Varying a nanobody against bacterial glycine cleavage system H protein

The starting design was a 112-residue nanobody that sat against the C-terminal end of a bacterial glycine cleavage system H protein, using framework residues as well as its three CDR loops. All structures, and the effect of each sequence change, were inferred from computer predictions rather than measured.

Target sequence: MTNKVIKNLYYTKSDEWLKVEDDMGTVGITDYAQDQLGDIVYLEKIKKGKKLKQGEALTTIESVKAVSDVNTPVSGEVIEVNEKVMEDTSIINKEPYGEGWIAKINIDNKDELKKLMNNQEYSEYRKE

Starting nanobody: EVQLVESGGGLVQAGGSLRLSCVASGIILSEHRIAWYRQPPGNERDWVATIFEDEIYYADSVKGRFTVSRDNAKNTLYLQMNSLEPEDTATYYCWDQVTNIWGQGTLVTVSS

Computed backbone of the complex, before any changes:
Amino acid sequence: MTNKVIKNLYYTKSDEWLKVEDDMGTVGITDYAQDQLGDIVYLEKIKKGKKLKQGEALTTIESVKAVSDVNTPVSGEVIEVNEKVMEDTSIINKEPYGEGWIAKINIDNKDELKKLMNNQEYSEYRKE
Amino acid sequence: EVQLVESGGGLVQAGGSLRLSCVASGIILSEHRIAWYRQPPGNERDWVATIFEDEIYYADSVKGRFTVSRDNAKNTLYLQMNSLEPEDTATYYCWDQVTNIWGQGTLVTVSS
Repeated sequence: MTNKVIKNLYYTKSDEWLKVEDDMGTVGITDYAQDQLGDIVYLEKIKKGKKLKQGEALTTIESVKAVSDVNTPVSGEVIEVNEKVMEDTSIINKEPYGEGWIAKINIDNKDELKKLMNNQEYSEYRKE
Repeated sequence: EVQLVESGGGLVQAGGSLRLSCVASGIILSEHRIAWYRQPPGNERDWVATIFEDEIYYADSVKGRFTVSRDNAKNTLYLQMNSLEPEDTATYYCWDQVTNIWGQGTLVTVSS
């Protein structure tokens, strides 16, 4: 079974994606992650202005099956939170790469991108 | 400044082998995520392989035939290409993900 993996995004081993536009990074979870979690029912509120180090929990996501952290792909400051997703978490299941984005980060250090995978590397990583 | 220089391309018959080199200056290759890409004539650049620390990933189309290695003393990345096919004909580039710098490319032509 092959989940969608989108070209031109960066991916983490804990199943987050990052879209980089200049110094801004948009963060969400992958199609694989939402598929594994099942129906998402709760997302812990994220404070605008929160500062994170690469790999720290941005928020916690809860589904009918499990509770999991959503880890930030990069160090930075939260500059925007997707309020639609906070009100309707099912958007994450329906459009994990589209309207299901979770937060936008002002990226501290682009050197950290060296630890992230491209779409094809992520597909290879998840072939098990 | 950061510079990546590919070499080793050329004309080879199907079934043959070539080794490409990517020599870096301005960065320490072992500390960066470096990838090989290729651009077939008239097409977009396609990902071939990536090396970062102990991790190496290959595109399905080259797995088992291509091998990436790194010589840290020479700050050089290699792509060993075996069992070459006409479909492997392309300009091959190395790319540093951290700096977003590309090399100039080296042309590989595989004839039948």

Residues are numbered sequentially along each chain, not by an antibody convention. The nanobody's CDR1 and CDR3 met the target backbone around Lys114, while CDR2 and the framework lay along the target helix bearing Glu121, Glu124 and Tyr125. Each candidate was compared with the parent sequence, the best design up to that point. All mutations were in the nanobody.

The first candidate, Val98→Leu in CDR3, gave a large predicted gain and became the parent sequence. Valine had packed against the target's Asp111 and Lys114, whereas the longer leucine kept only Asp111. Elsewhere, nanobody Trp47 reached target Glu124, nanobody Tyr57 traded Glu124 for Met117, and nanobody Arg33 stopped packing on Leu116 and Met117. The interface may have settled differently, but these contacts do not readily explain so large a gain.

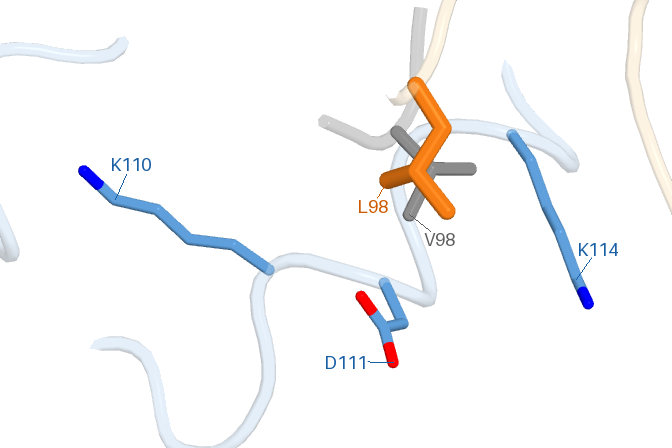
Val98→Leu beside target Lys110, Asp111 and Lys114, with the old side chain in gray, the new one in orange and target residues in blue. The close-ups each come from a single predicted structure, whose polar contacts are dashed; only those that persist from model to model count as bonds in the text.

With Arg33→Thr + Asp54→Ser + Gln97→Phe, predicted binding was much weaker, and no reliable bound arrangement emerged. Arg33 in CDR1 had hydrogen-bonded to the target backbone at Lys114 and Leu116 and formed a salt bridge with Glu121, a job for which threonine has neither the reach nor the charge. Gln97 in CDR3 had bonded to the backbone of target Leu113, which a phenyl ring cannot do. Asp54 in CDR2 had no consistent contact, making the other two mutations the likelier causes.

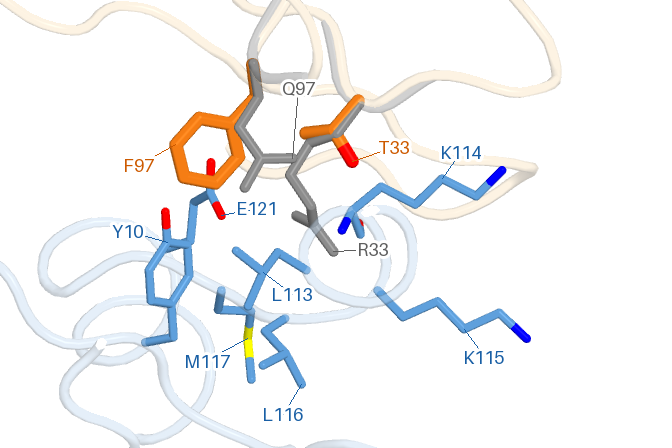
Gln97→Phe and Arg33→Thr laid onto the parent's pose, near target Tyr10, Leu113 to Met117, and Glu121.

Thr50→Lys + Tyr58→Arg, both in CDR2, brought a large predicted loss and left the nanobody's placement uncertain. Thr50 had packed against target Glu121 and hydrogen-bonded to it, while Tyr58 only grazed Glu124. Positive charges might seem to suit these glutamates, but a long lysine may not fit where threonine sat so close. Neither mutation was tested alone.

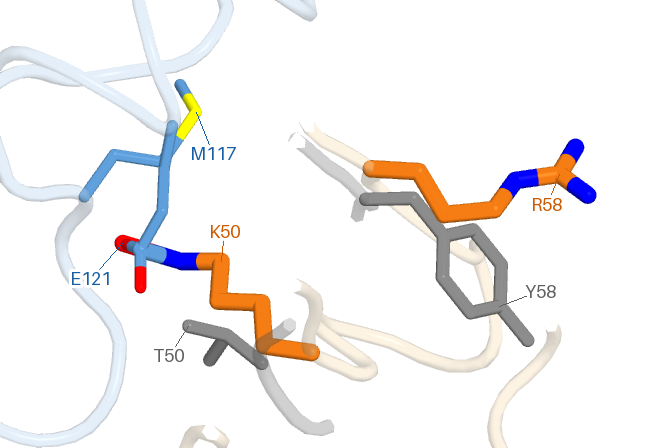
Thr50→Lys and Tyr58→Arg with target Met117 and Glu121.

Glu31→Tyr + Tyr58→Thr was predicted to be damaging. Position 31 in CDR1 kept its backbone hydrogen bond to target Lys114, and position 58 still just brushed Glu124, so the contacts did not account for the result. Removing a negative charge near the target's lysines was one possible cost.

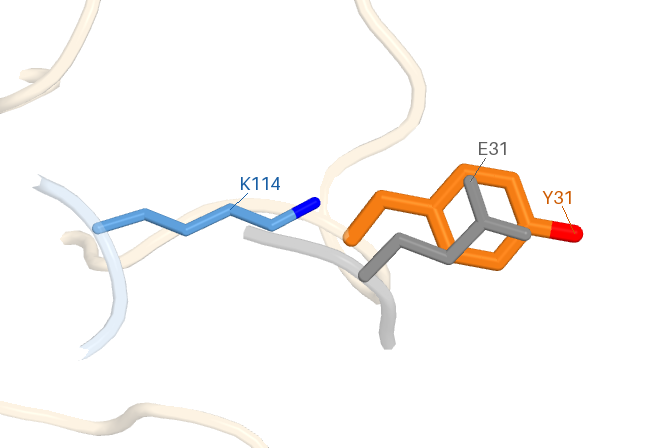
Glu31→Tyr next to target Lys114.

Phe52→Gln in CDR2 produced a large predicted loss on its own, with no convincing model of the complex. The ring had rested on the target's Lys114 and Lys115. Although lysine is charged at its tip, its stem is hydrocarbon, and a flexible, polar glutamine probably covered those stems less well than a flat ring.

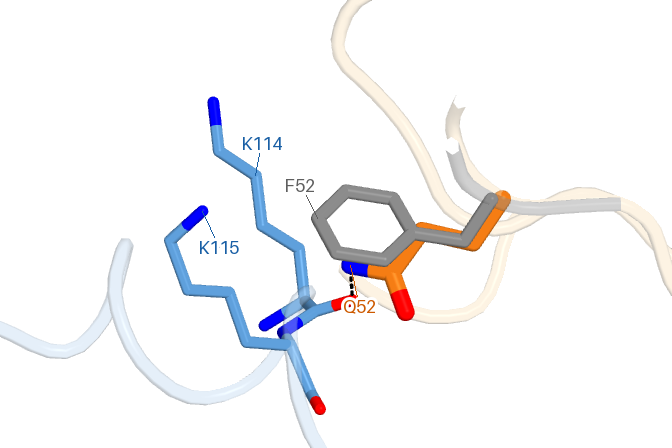
Phe52→Gln beside target Lys114 and Lys115.

Arg33→Lys + Thr50→Val made predicted binding much weaker, and the nanobody could not be placed with confidence. Both mutations look conservative, yet lysine lacks the branched group with which arginine bonded to the target backbone while pairing with Glu121. Valine matches threonine's shape but lacks the hydroxyl that suited the same glutamate. Either change could have been responsible.

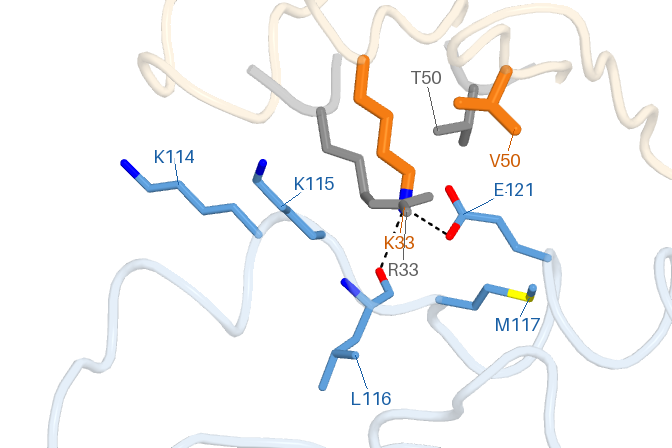
Arg33→Lys and Thr50→Val with target Lys114 to Met117 and Glu121.

For Tyr57→Phe + Gln97→Ser, the outcome was a large predicted loss and an unresolved binding position. Tyr57 in CDR2 had packed on target Met117, Glu121 and Tyr125, and phenylalanine removed only its hydroxyl. Serine was probably too short to replace glutamine's bond to the Leu113 backbone, though the two effects could not be separated.

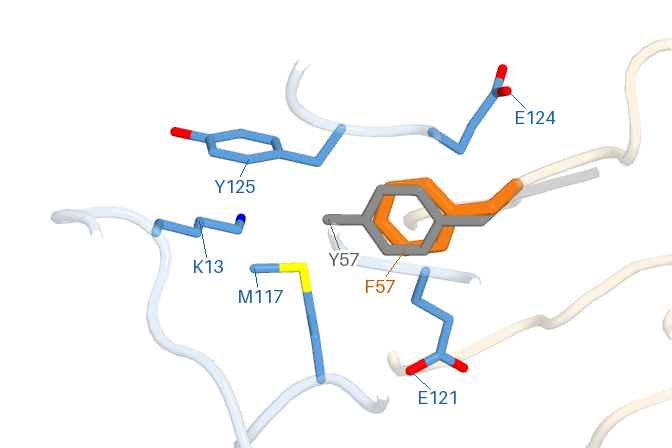
Tyr57→Phe among target Lys13, Met117, Glu121, Glu124 and Tyr125.

Phe52→Ile + Glu55→Arg + Gln97→Ile was predicted to be severely damaging and yielded no trustworthy complex. It removed the ring lying on target Lys114 and Lys115, along with the amide bonded to Leu113. It also reversed the charge of Glu55 in CDR2, which had formed a salt bridge with target Lys13. Each was a plausible contributor.

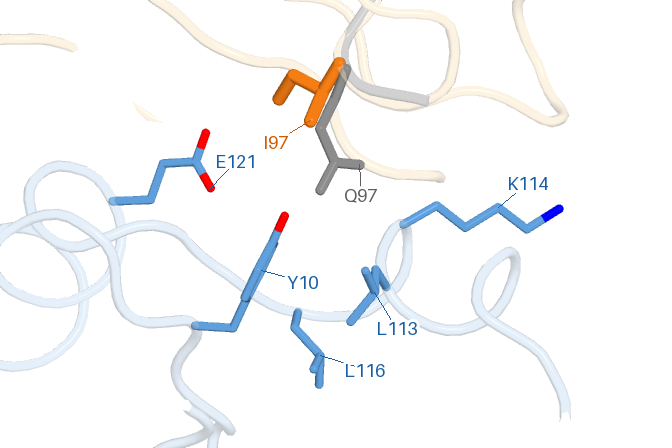
Gln97→Ile laid onto the parent's pose, near target Tyr10, Leu113, Lys114, Leu116 and Glu121.

Gln97→Trp alone led to much weaker predicted binding. Tryptophan packed against target Leu113 and Lys114, but the hydrogen bond to the Leu113 backbone disappeared. This suggested that a slim polar side chain suited the site better than a bulky ring, even one that found a surface to lie on.

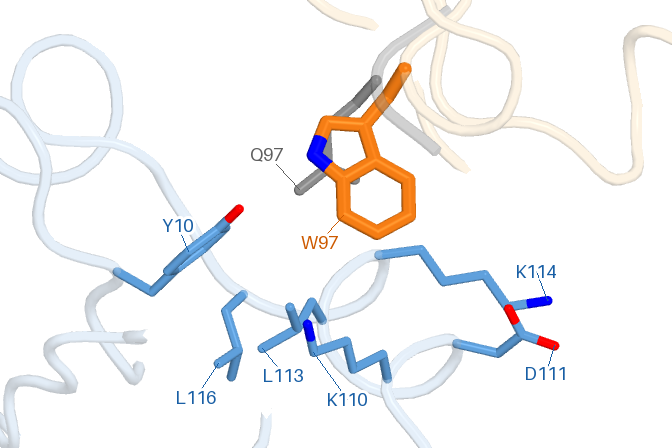
Gln97→Trp with target Tyr10, Lys110, Asp111, Leu113, Lys114 and Leu116.

A candidate with Phe52→Asn + Tyr57→Leu + Gln97→Phe showed a large predicted loss and no dependable fit to the target. It put a polar amide at 52 and a ring at 97, both kinds of change that had been costly alone. It therefore said little about whether leucine could take over tyrosine's packing on target Met117, Glu121 and Tyr125.

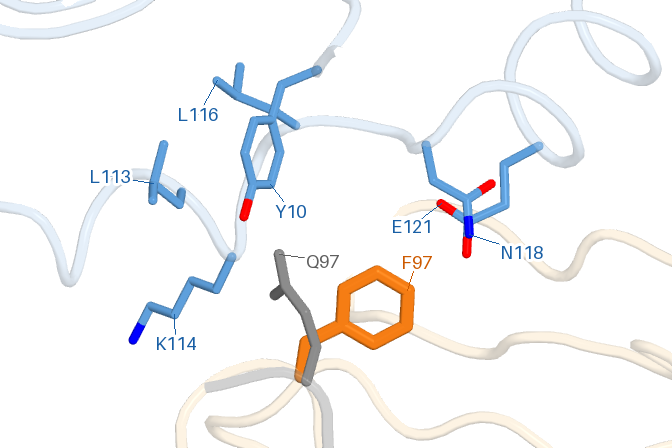
Gln97→Phe laid onto the parent's pose, near target Tyr10, Leu113, Lys114, Leu116, Asn118 and Glu121.

Thr50→Ile by itself was predicted to be very damaging, leaving the bound position in doubt. Isoleucine is branched like threonine, but it is larger and cannot hydrogen-bond to target Glu121. Together with the lysine and valine candidates, this suggested that the site needed a side chain both small and polar.

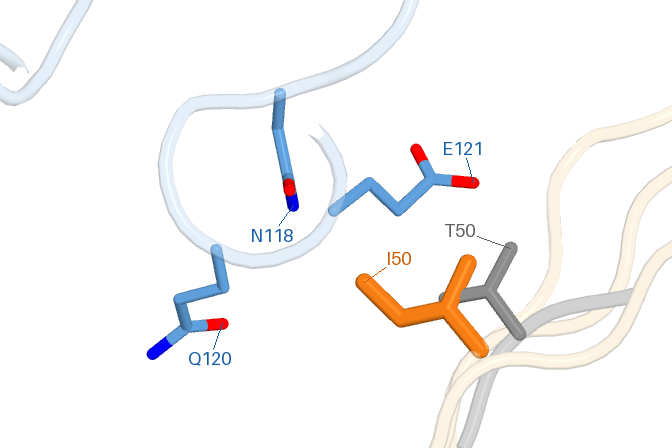
Thr50→Ile beside target Asn118, Gln120 and Glu121.

Leu29→Val + Phe52→Tyr + Tyr57→Met gave a predicted gain, and all three mutations entered the parent sequence. Tyr52 preserved the aromatic packing on target Lys114 and Lys115. Met57 kept the contacts with Met117, Glu121 and Tyr125 and added Glu124, perhaps because its flexible chain followed the helix surface. Position 29 in CDR1 had no consistent contact before or after. Framework Tyr37 also gained hydrogen bonds to target Asn118 and Gln120, and Gln97 packed on target Tyr10. No single mutation could be credited.

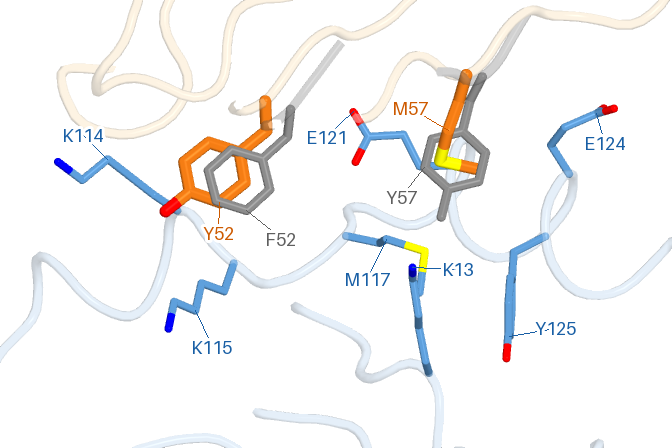
Tyr57→Met and Phe52→Tyr with target Lys13, Lys114, Lys115, Met117, Glu121, Glu124 and Tyr125.

His32→Gln + Thr50→Tyr + Leu98→Lys resulted in a large predicted loss, without a credible bound structure. His32 in CDR1 had only skimmed target Lys114. Tyrosine offered a hydroxyl at 50, but on a ring probably too large for the space beside Glu121. Leu98 had been packing on target Asp111 and Lys114, where a lysine would meet both opposite and like charges. Position 50 was a likely culprit, though not isolated here.

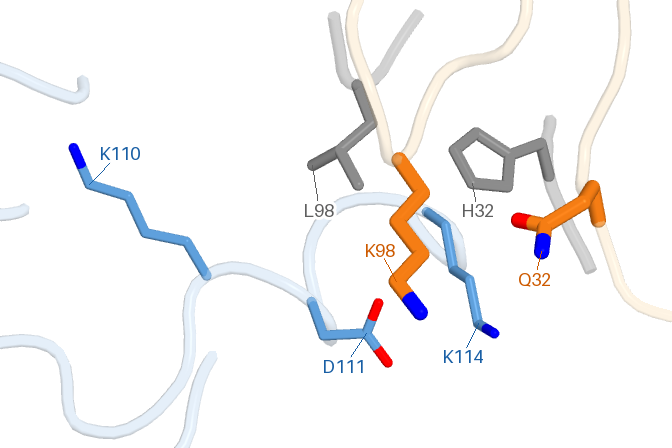
Leu98→Lys and His32→Gln near target Lys110, Asp111 and Lys114.

Under His32→Arg + Arg33→Thr, predicted binding was far weaker and the nanobody's position was uncertain. This moved the arginine one place along CDR1, to a position that had made only glancing contact with target Lys114. Adjacent side chains often point in different directions, so Arg32 probably could not replace Arg33's bonds to the target backbone and Glu121.

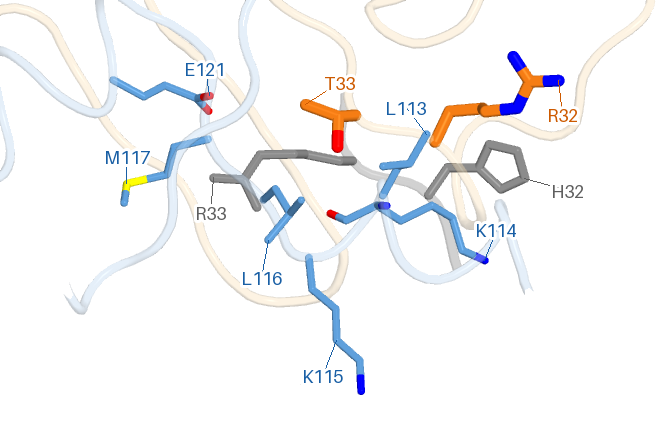
Arg33→Thr and His32→Arg with target Leu113 to Met117 and Glu121.

Tyr52→Phe + Trp95→Gly was predicted to be advantageous and became the parent sequence. The restored phenylalanine packed on target Lys114 and Lys115, as tyrosine had. Trp95 in CDR3 had lightly touched target Asn118, and glycine made no lasting contact. Nanobody Glu53 gained a salt bridge with Lys115, and Trp47 a backbone hydrogen bond to Gln120, while Tyr37 lost its bond to Gln120. Gln97 left target Tyr10 and Leu113 and bonded to Asn119. Removing the bulky tryptophan may have allowed this rearrangement, but the two mutations were not tested apart.

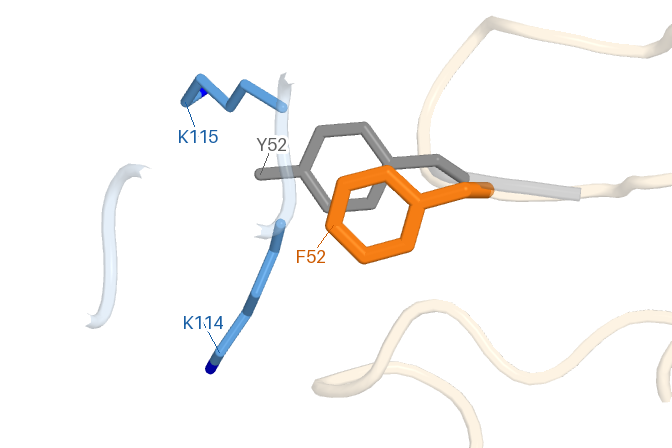
Tyr52→Phe beside target Lys114 and Lys115.

Glu31→Asp was predicted to be tolerated, with essentially no change, so the parent sequence kept its glutamate. The hydrogen bond to target Lys114 persisted, as expected for a backbone contact. The side chain became shorter but retained its negative charge.

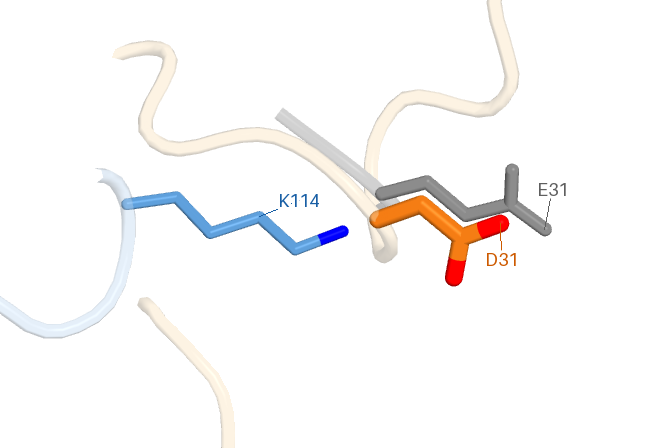
Glu31→Asp next to target Lys114.

The best design overall carried Leu29→Val + Tyr57→Met + Trp95→Gly + Val98→Leu, with position 52 back at phenylalanine. Its interface was confidently modelled, and its predicted binding was much stronger than that of the starting design.

Final nanobody: EVQLVESGGGLVQAGGSLRLSCVASGIIVSEHRIAWYRQPPGNERDWVATIFEDEIMYADSVKGRFTVSRDNAKNTLYLQMNSLEPEDTATYYCGDQLTNIWGQGTLVTVSS

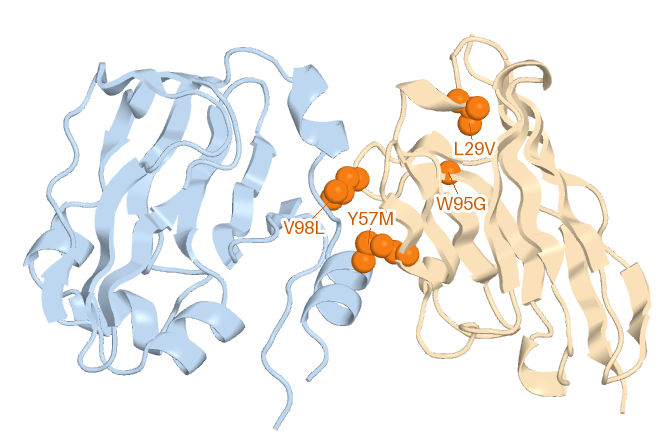
The whole final complex, with the target in pale blue, the nanobody in pale orange and the side chains that differ from the start as orange spheres.

Against this target, the predictions favored a polar core centered on its Glu121. Nanobody Thr50 supplied a small hydrogen-bonding side chain, and Arg33 linked that glutamate to the target backbone at Lys114 and Leu116, although Arg33 was only ever mutated alongside other residues. Position 52 suited an aromatic ring over the target's Lys114 and Lys115. Position 97 suited glutamine, which finally bonded to target Asn119 and Gln120.

Around that core, the predictions favored leucine at 98, which ended up against target Asn8, Tyr10 and Asn118. Methionine at 57, on the target helix, and glycine at 95 each belonged to a favorable combination. Framework Tyr37 and Trp47 extended the interface, and acidic Glu53 and Glu55 paired with target Lys115 and Lys13. The changes to avoid, as predicted, were bulky or nonpolar residues at 50, loss of the ring at 52, a large ring at 97 and, less certainly, replacement of Arg33.